# Mutating a minibinder against an Oenococcus oeni amidohydrolase family protein

The target is an amidohydrolase family protein from Oenococcus oeni, possibly a single domain of it.

Target sequence: MIIDANIYWLPNEIFVSEEMTNHFLRVVPREYGVYAYQREKNKNEREFVIEKPEGSENLNYFQGDYDLSVQLENMDQAGVDTGVMKLPGCQEWLDLDLCIQFNNQMAETVKKSKGRFRALAVVPPSGDADTLRELKRCIKELHMIGHFL

The starting binder has 74 residues: GFTVDLEISEEDGPSFNSPSSKPSKRLIVRVTAKKDEDETEEELEEKLFKFAVAVFQIASKNYGYDSVLVEVEN

Structure prediction before any mutation:
């Protein structure tokens, strides 16, 4: 059995939902030298360009890369049986509302994977009571294996 | 439980995490897993996933790996 310890995942809605796109761009931590914008990579394919610092592209997020069928096909070609799903570096940027939405969609993706994925919860780094409540929900109700710090 | 047979190898190539991204360096860690007498298959699997996450956190933070595979044998 081969476990991939890190399979990057993002909800498709950050690329196609105006509300979620704008919310995600609002939480980018410009005060820490992180800049982001959305651009069209190809026809009907969007990406987020992530710059750290401004003008220096870092890890960009590409529409379609996180689709379940694409990831399962890639895992099959690589001989990977199961993977641990987590966010690609933006996990520390999200406010609690985005975290809750991402965690719900992660859990749905895990269910649709029929045992091919497990997930790590995403929560804000604050450690306040609301954050801890969300983490408990993710572990107990969404059956996640923990969270990445 | 399981034991770690630490066979570390590195591979260069396209990241299957993000097929549109640049190639990444992969760490491969081999483990032997054997269910304990009072352990369920589900409990053993949970430990293996938590181990895989812990290895990735160390490898990513301290050594710059973008990908970690845990190969489990019995």
């Amino acid at each position: 059995m081969i476990i991939d310890a890190n399979i990057y995942w993002l909800p498709n809605e950050i690329f196609v939902s105006e509300e979620m796109t704008n919310h995600f761009l609002r939480v980018v931590p410009r005060e820490y030298g992180v800049y982001a914008y959305q651009r069209e990579k190809n026809k009907n394919e969007r990406e987020f360009v992530i710059e750290k610092p401004e003008g220096s592209e870092n890890l960009n997020y590409f529409q379609g890369d996180y689709d379940l069928s694409v990831q399962l096909e890639n895992m099959d070609q690589a001989g990977v049986d199961t993977g641990v799903m987590k966010l690609p570096g933006c996990q520390e940027w999200l406010d609690l509302d985005l975290c809750i939405q991402f965690n719900n969609q992660m859990a749905e993706t895990v269910k649709k994977s029929k045992g091919r994925f497990r997930a790590l919860a995403v929560v804000p780094p604050s450690g306040d009571a609301d954050t801890l409540r969300e983490l408990k929900r993710c572990i107990k109700e969404l059956h996640m294996i923990g969270h990445f710090l | 439980g399981f034991t770690v047979d630490l066979e570390i190898s590195e591979e260069d190539g396209p990241s299957f995490n993000s097929p549109s991204s640049k190639p990444s360096k992969r760490l491969i860690v081999r483990v032997t897993a054997k269910k304990d007498e009072d352990e369920t298959e589900e409990e053993l699997e949970e430990k293996l996933f938590k181990f895989a996450v812990a290895v990735f956190q160390i490898a990513s933070k301290n050594y710059g790996y973008d990908s970690v595979l845990v190969e489990v044998e019995n």

The target's site includes an N-terminal strand (M1 to D4), the loop after it (A5 to Y8), loop residues around D65, a helix running through N74 and A78, and strand residues such as V84 and R118. The binder pairs its fourth strand with the N-terminal strand, lays its first helix alongside, and reaches toward D65 and A78 with a loop spanning positions 16 to 20.

All structures and binding effects here come from computer models, and none is an experimental finding. Each design is made from, and compared with, the best one so far, called the working design. Mutations are always in the binder.

## V68Y

What does tyrosine do in place of V68 on the binder's pairing strand? It is predicted to be neutral and is not kept. Valine packs against target A5 and shares a backbone hydrogen bond with it. Tyrosine gives up the packing but retains the bond, suggesting that the backbone pairing matters more here.

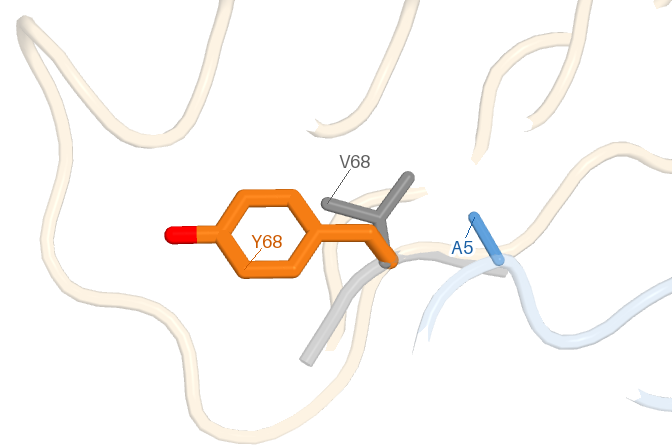
V68Y beside target A5, with the old side chain in gray, the new one in orange and the target's residues in blue. Each close-up shows one of several predicted models, with close polar atoms joined by dashes; a bond that most other predictions lack is treated as absent in the text.

## F16R and V68I

How does the binder fare with F16R in its loop and V68I in its strand? It comes out far behind in the prediction. F16 rests on target A78 and V80, and V68 pairs with target A5, but the mutant cannot be placed reliably on the target. A charge may suit that nonpolar patch poorly, although neither mutation is tested alone.

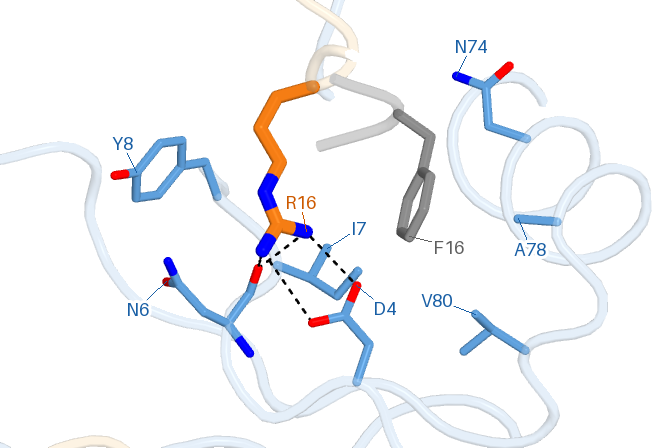
F16R with target I7, N74, A78 and V80 among the residues shown.

## S21D, S67G and L69F

What follows from combining S21D, S67G and L69F? The predicted effect is neutral, so the working design stands. On the strand, F69 keeps leucine's packing against target I2 and D4 and adds V80. Both serines only graze the target, their replacements make no lasting contact, and binder S18 loses its hydrogen bond to target D65. Gains and losses may cancel.

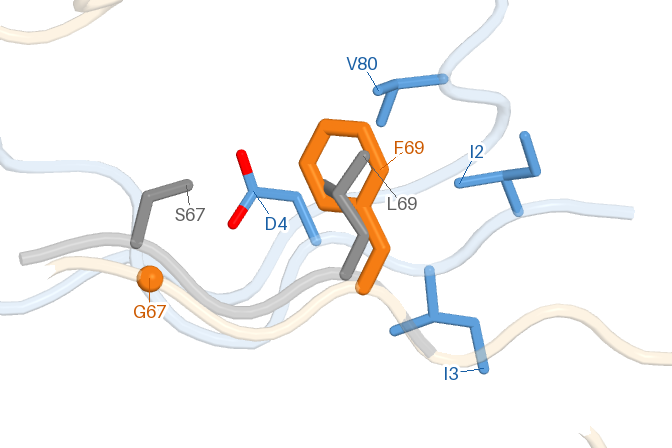
L69F and S67G with target I2, I3, D4 and V80.

## F16I and Q57D

How do F16I in the loop and Q57D in the helix perform? Together they are predicted to be beneficial, and both enter the working design. I16 keeps phenylalanine's contacts with target A78 and V80 and adds I7, N74 and M75. D57 has no steady partner, whereas glutamine lay against target F148. The branched side chain may fit its largely nonpolar patch better, but the credit belongs to the pair.

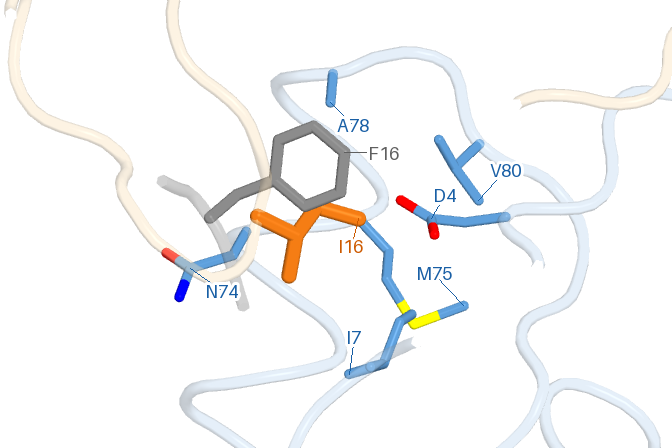
F16I with target D4, I7, N74, M75, A78 and V80.

## S67D

What happens when S67, on the pairing strand, becomes aspartate? The prediction is essentially unchanged, and serine stays. S67 has no steady contact, while D67 hydrogen bonds to the backbone of target N6 but sits near the negative target D4. Repulsion may offset the new bond.

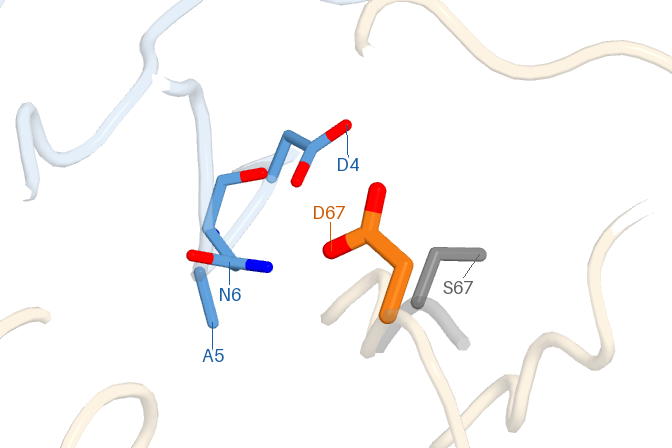
S67D with target D4, A5 and N6.

## E45D and F56H

What do the helix mutations E45D and F56H bring? They are predicted to be deleterious. Position 45 goes from no steady contact to merely brushing target R118. F56 packs on target A5 and N6, whereas H56 packs only on N6 and hydrogen bonds to it. Binder V68 also loses its backbone bond and packing with target A5. The polar ring may support this end of the strand pairing less well, though E45D could contribute.

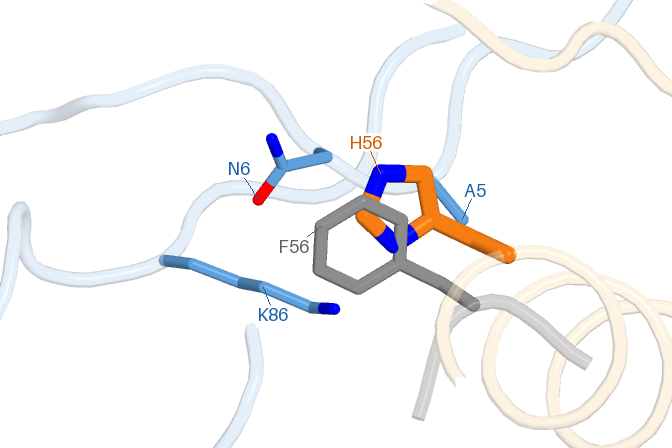
F56H with target A5, N6 and K86.

## N17G and F49L

How does the design respond to N17G in the loop and F49L in the helix? It comes out level in the prediction, and neither is adopted. Glycine exchanges asparagine's backbone-directed hydrogen bonds to target N6 and Y8 for a backbone bond to Q71. Leucine retains target I3, T82 and R118 but lets go of V84 and I145, so phenylalanine's full reach appears dispensable.

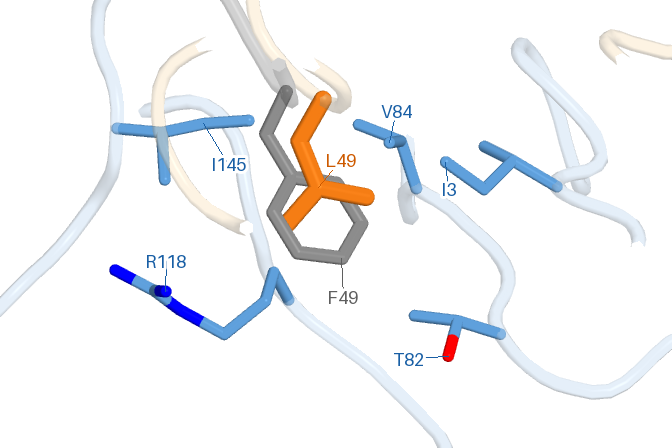
F49L with target I3, T82, V84, R118 and I145.

## E71K

What does reversing a strand charge with E71K do? It is predicted to be neutral and is set aside. Both side chains lie against target I2, probably through their hydrocarbon stems, which would leave the terminal charge unimportant.

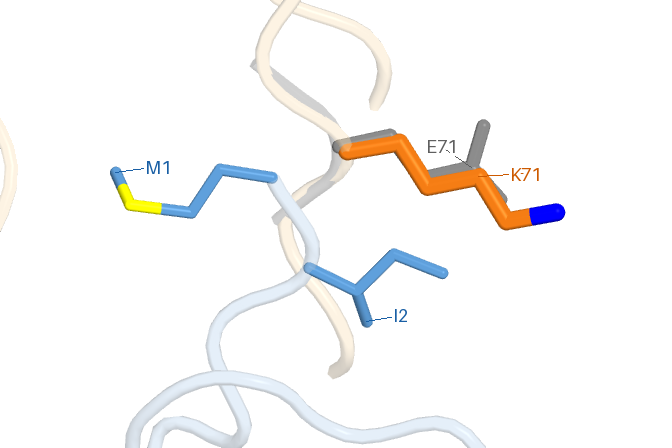
E71K with target M1 and I2.

## G1S and S67D

What happens when S67D is joined by G1S at the binder's N-terminus? The pair comes out ahead in the prediction and is carried forward. Neither residue at position 1 holds a target contact, and D67 again lies near target D4. Binder S18, P19 and S20 gain packing on target Y8, D65 and F62, respectively, while binder I16 loses I7, N74 and M75. S67D alone is neutral, so G1S appears to matter, but its contacts do not explain how.

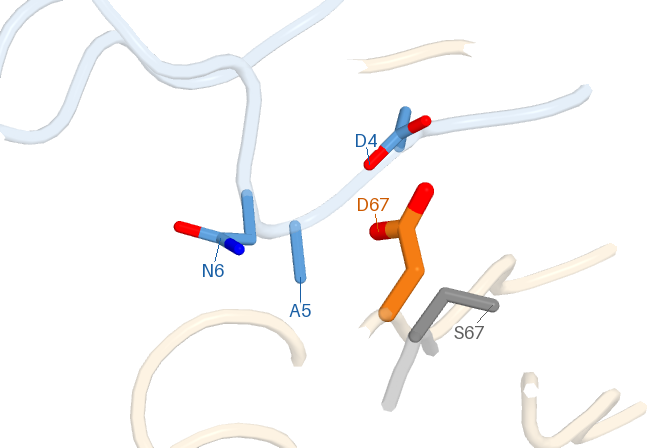
S67D with target D4, A5 and N6.

## S21Y

How does a tyrosine fare at loop position 21? S21Y comes out behind in the prediction. Serine only skims target L59 and F62, while tyrosine packs against Y8 and L59. Binder S18 loses its own contact with target Y8, so the ring may compete with its neighbour for the same surface.

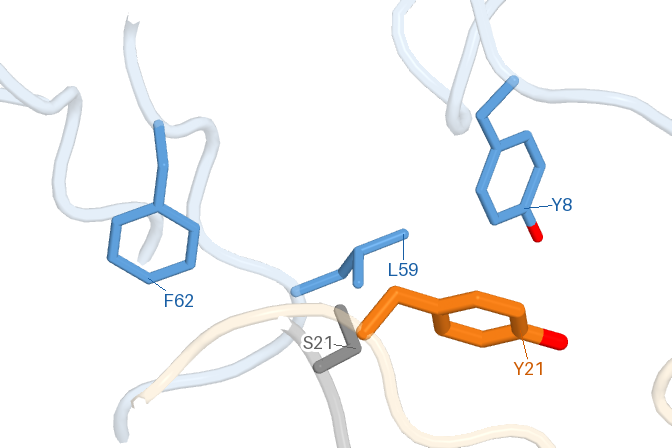
S21Y with target Y8, L59 and F62.

## N17G, S18P and F49L

What comes of N17G and F49L together with S18P? The combination is predicted to be beneficial and becomes the working design. S18 packs only on target Y8, whereas P18 also reaches D65 and Y66. G17 trades asparagine's contacts with target N6 to Y8 for a backbone bond to N74, and binder I16 gains packing on target I7, M75 and V80. L49 keeps just target I3 and R118.

Proline may stiffen the loop in a useful shape. The earlier neutral result for the other two mutations points toward it, but that comparison involves a different working design.

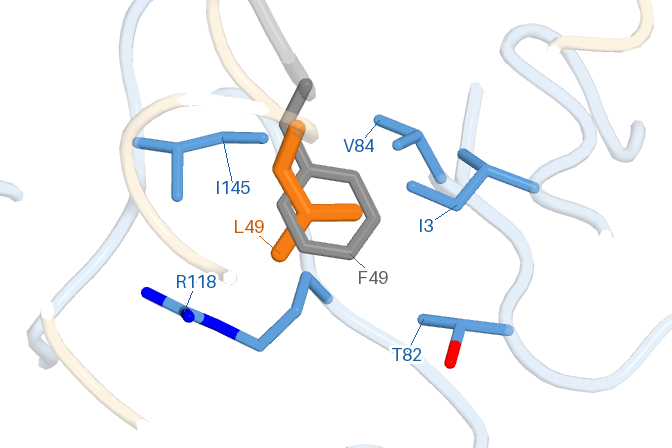
F49L with target I3, T82, V84, R118 and I145.

## D66E

What is the effect of lengthening D66, just before the pairing strand, to glutamate? D66E is predicted to be deleterious. D66 makes a backbone hydrogen bond to target N6, which E66 hardly reaches. Binder D67 also loses its bond to N6, and binder I16 its packing on target I7. With the charge unchanged, local geometry is the likelier cause, and new packing on target A5 does not compensate.

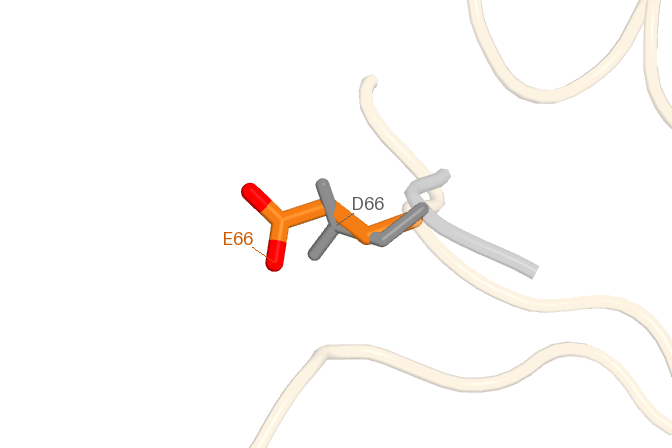
D66E, with no target residue near enough to be drawn.

## A52K

How does lysine do in place of the helix residue A52? The design falls far behind in the prediction. Alanine sits in light contact with target I3 and A5, but the mutant binder adopts a different pose, with K52 against target I139. A long, charged side chain probably cannot fit the original space.

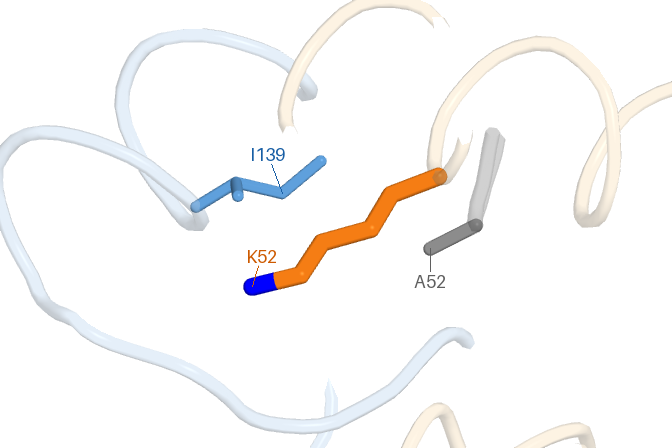
A52K with target I139, the old binder laid onto the new pose.

## I16Q, K22R and V68I

What results from I16Q, K22R and V68I together? They are predicted to be strongly deleterious. Q16 loses isoleucine's hold on target I7, M75, A78 and V80, and R22 loses lysine's hydrogen bond to the backbone of target N58. Binder G17 and P18 shed contacts too. I68 keeps the backbone bond to target A5 and adds packing there, so the damage seems to lie in the loop. Still, both designs with a polar residue at 16 also carry V68I, leaving the cause uncertain.

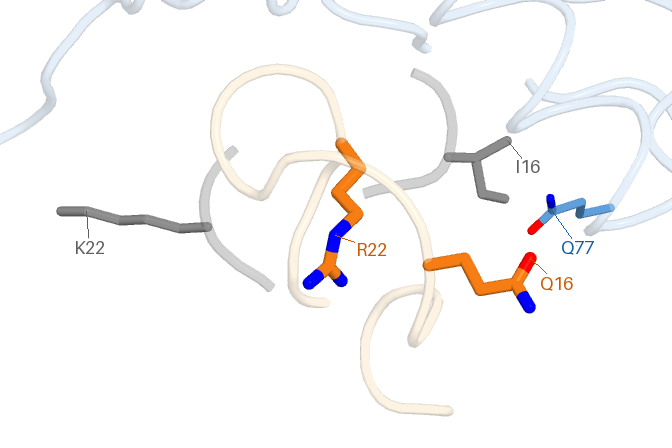
I16Q and K22R with target Q77, the old binder laid onto the new pose.

## P19Y, E46K and V72Y

How do P19Y, E46K and V72Y fare across loop, helix and strand? They come out far behind in the prediction. The pose shifts, and Y19 meets target E57 and N60 instead of proline's partners, target D65 and V70. Binder I16 loses much of its packing. K46 forfeits glutamate's salt bridge to target R118, which binder E45 takes up, while Y72 keeps valine's contacts with target M1. The charge reversal and the altered loop are both plausible causes.

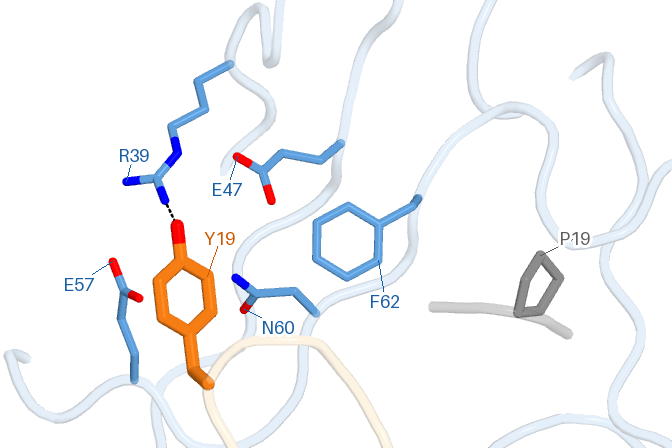
P19Y with target R39, E47, E57, N60 and F62, the old binder laid onto the new pose.

## L49Y

What does L49Y do on the helix? The predicted effect is neutral, and leucine stays. Tyrosine keeps target I3 and R118, adds packing on T82 and I145, and hydrogen bonds to T82. This position seems to accept several large side chains without rewarding extra contacts.

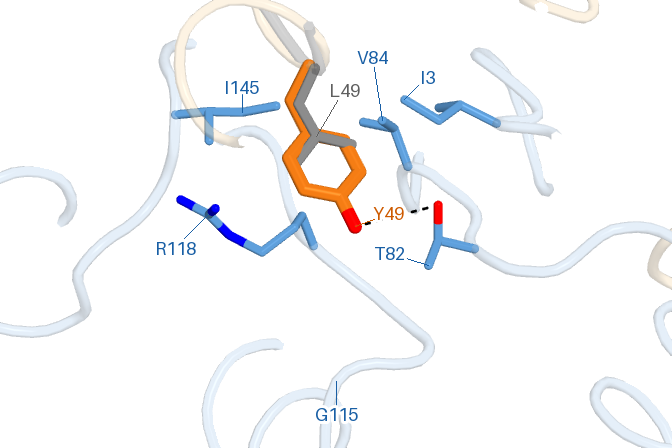
L49Y with target I3, T82, V84, R118 and I145.

## S20Y

How does a tyrosine fare at loop position 20? S20Y is predicted to be beneficial and is kept. Serine hydrogen bonds to target D65 and touches F62, whereas tyrosine packs across target D65, V70 and N74. Binder P19 gains target L59, and binder A52 gains target A5. Covering the target's helix with a ring apparently outweighs the lost hydrogen bonds and the contacts given up at binder positions 16 to 18.

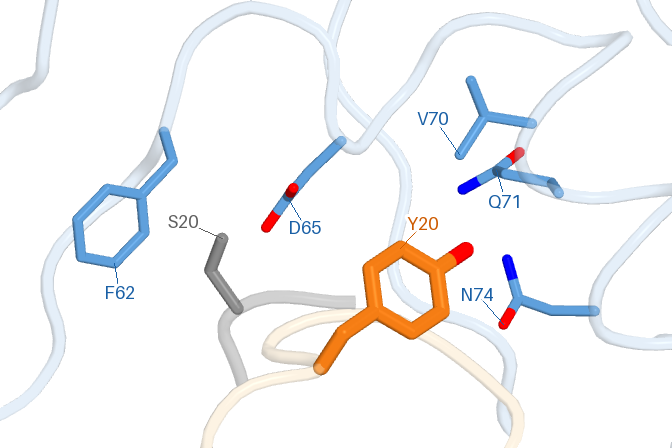
S20Y with target F62, D65, V70, Q71 and N74.

## The resulting binder

The best design overall carries G1S, F16I, N17G, S18P, S20Y, F49L, Q57D and S67D. It comes out far ahead of the starting binder in the prediction, with a confidently modelled interface in which binder D57 now forms a salt bridge with target K86.

Final sequence: SFTVDLEISEEDGPSIGPPYSKPSKRLIVRVTAKKDEDETEEELEEKLLKFAVAVFDIASKNYGYDDVLVEVEN

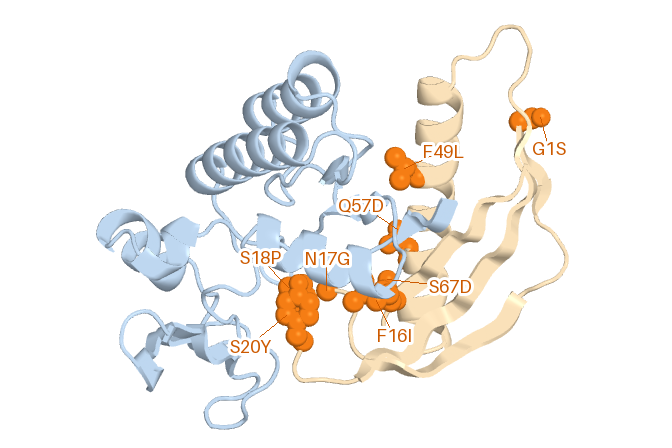
The whole final complex, with the target in pale blue, the binder in pale orange and side chains that differ from the start as orange spheres.

## What this target wants from a binder

The predictions favor backbone pairing of binder positions 68, 70 and 72 with target A5, I3 and M1, preceded by aspartate rather than glutamate at 66. Side chains at 68 and 71 have some latitude.

On the binder's helix, they favor a small residue at 52, a large hydrophobic one at 49, and keeping V53 against target V84 and L120. Designs that retain F56 by target A5 and N6, and E46 opposite target R118, also do better, though those positions change only alongside others.

In the binder's loop, the favored pattern is a nonpolar residue at 16 against target M75, A78 and V80, prolines at 18 and 19, and tyrosine at 20 over the target's helix. The predictions argue against lysine at 52 and tyrosine at 21 and, less certainly, against polar residues at 16 and 56, tyrosine at 19 or a positive charge at 46.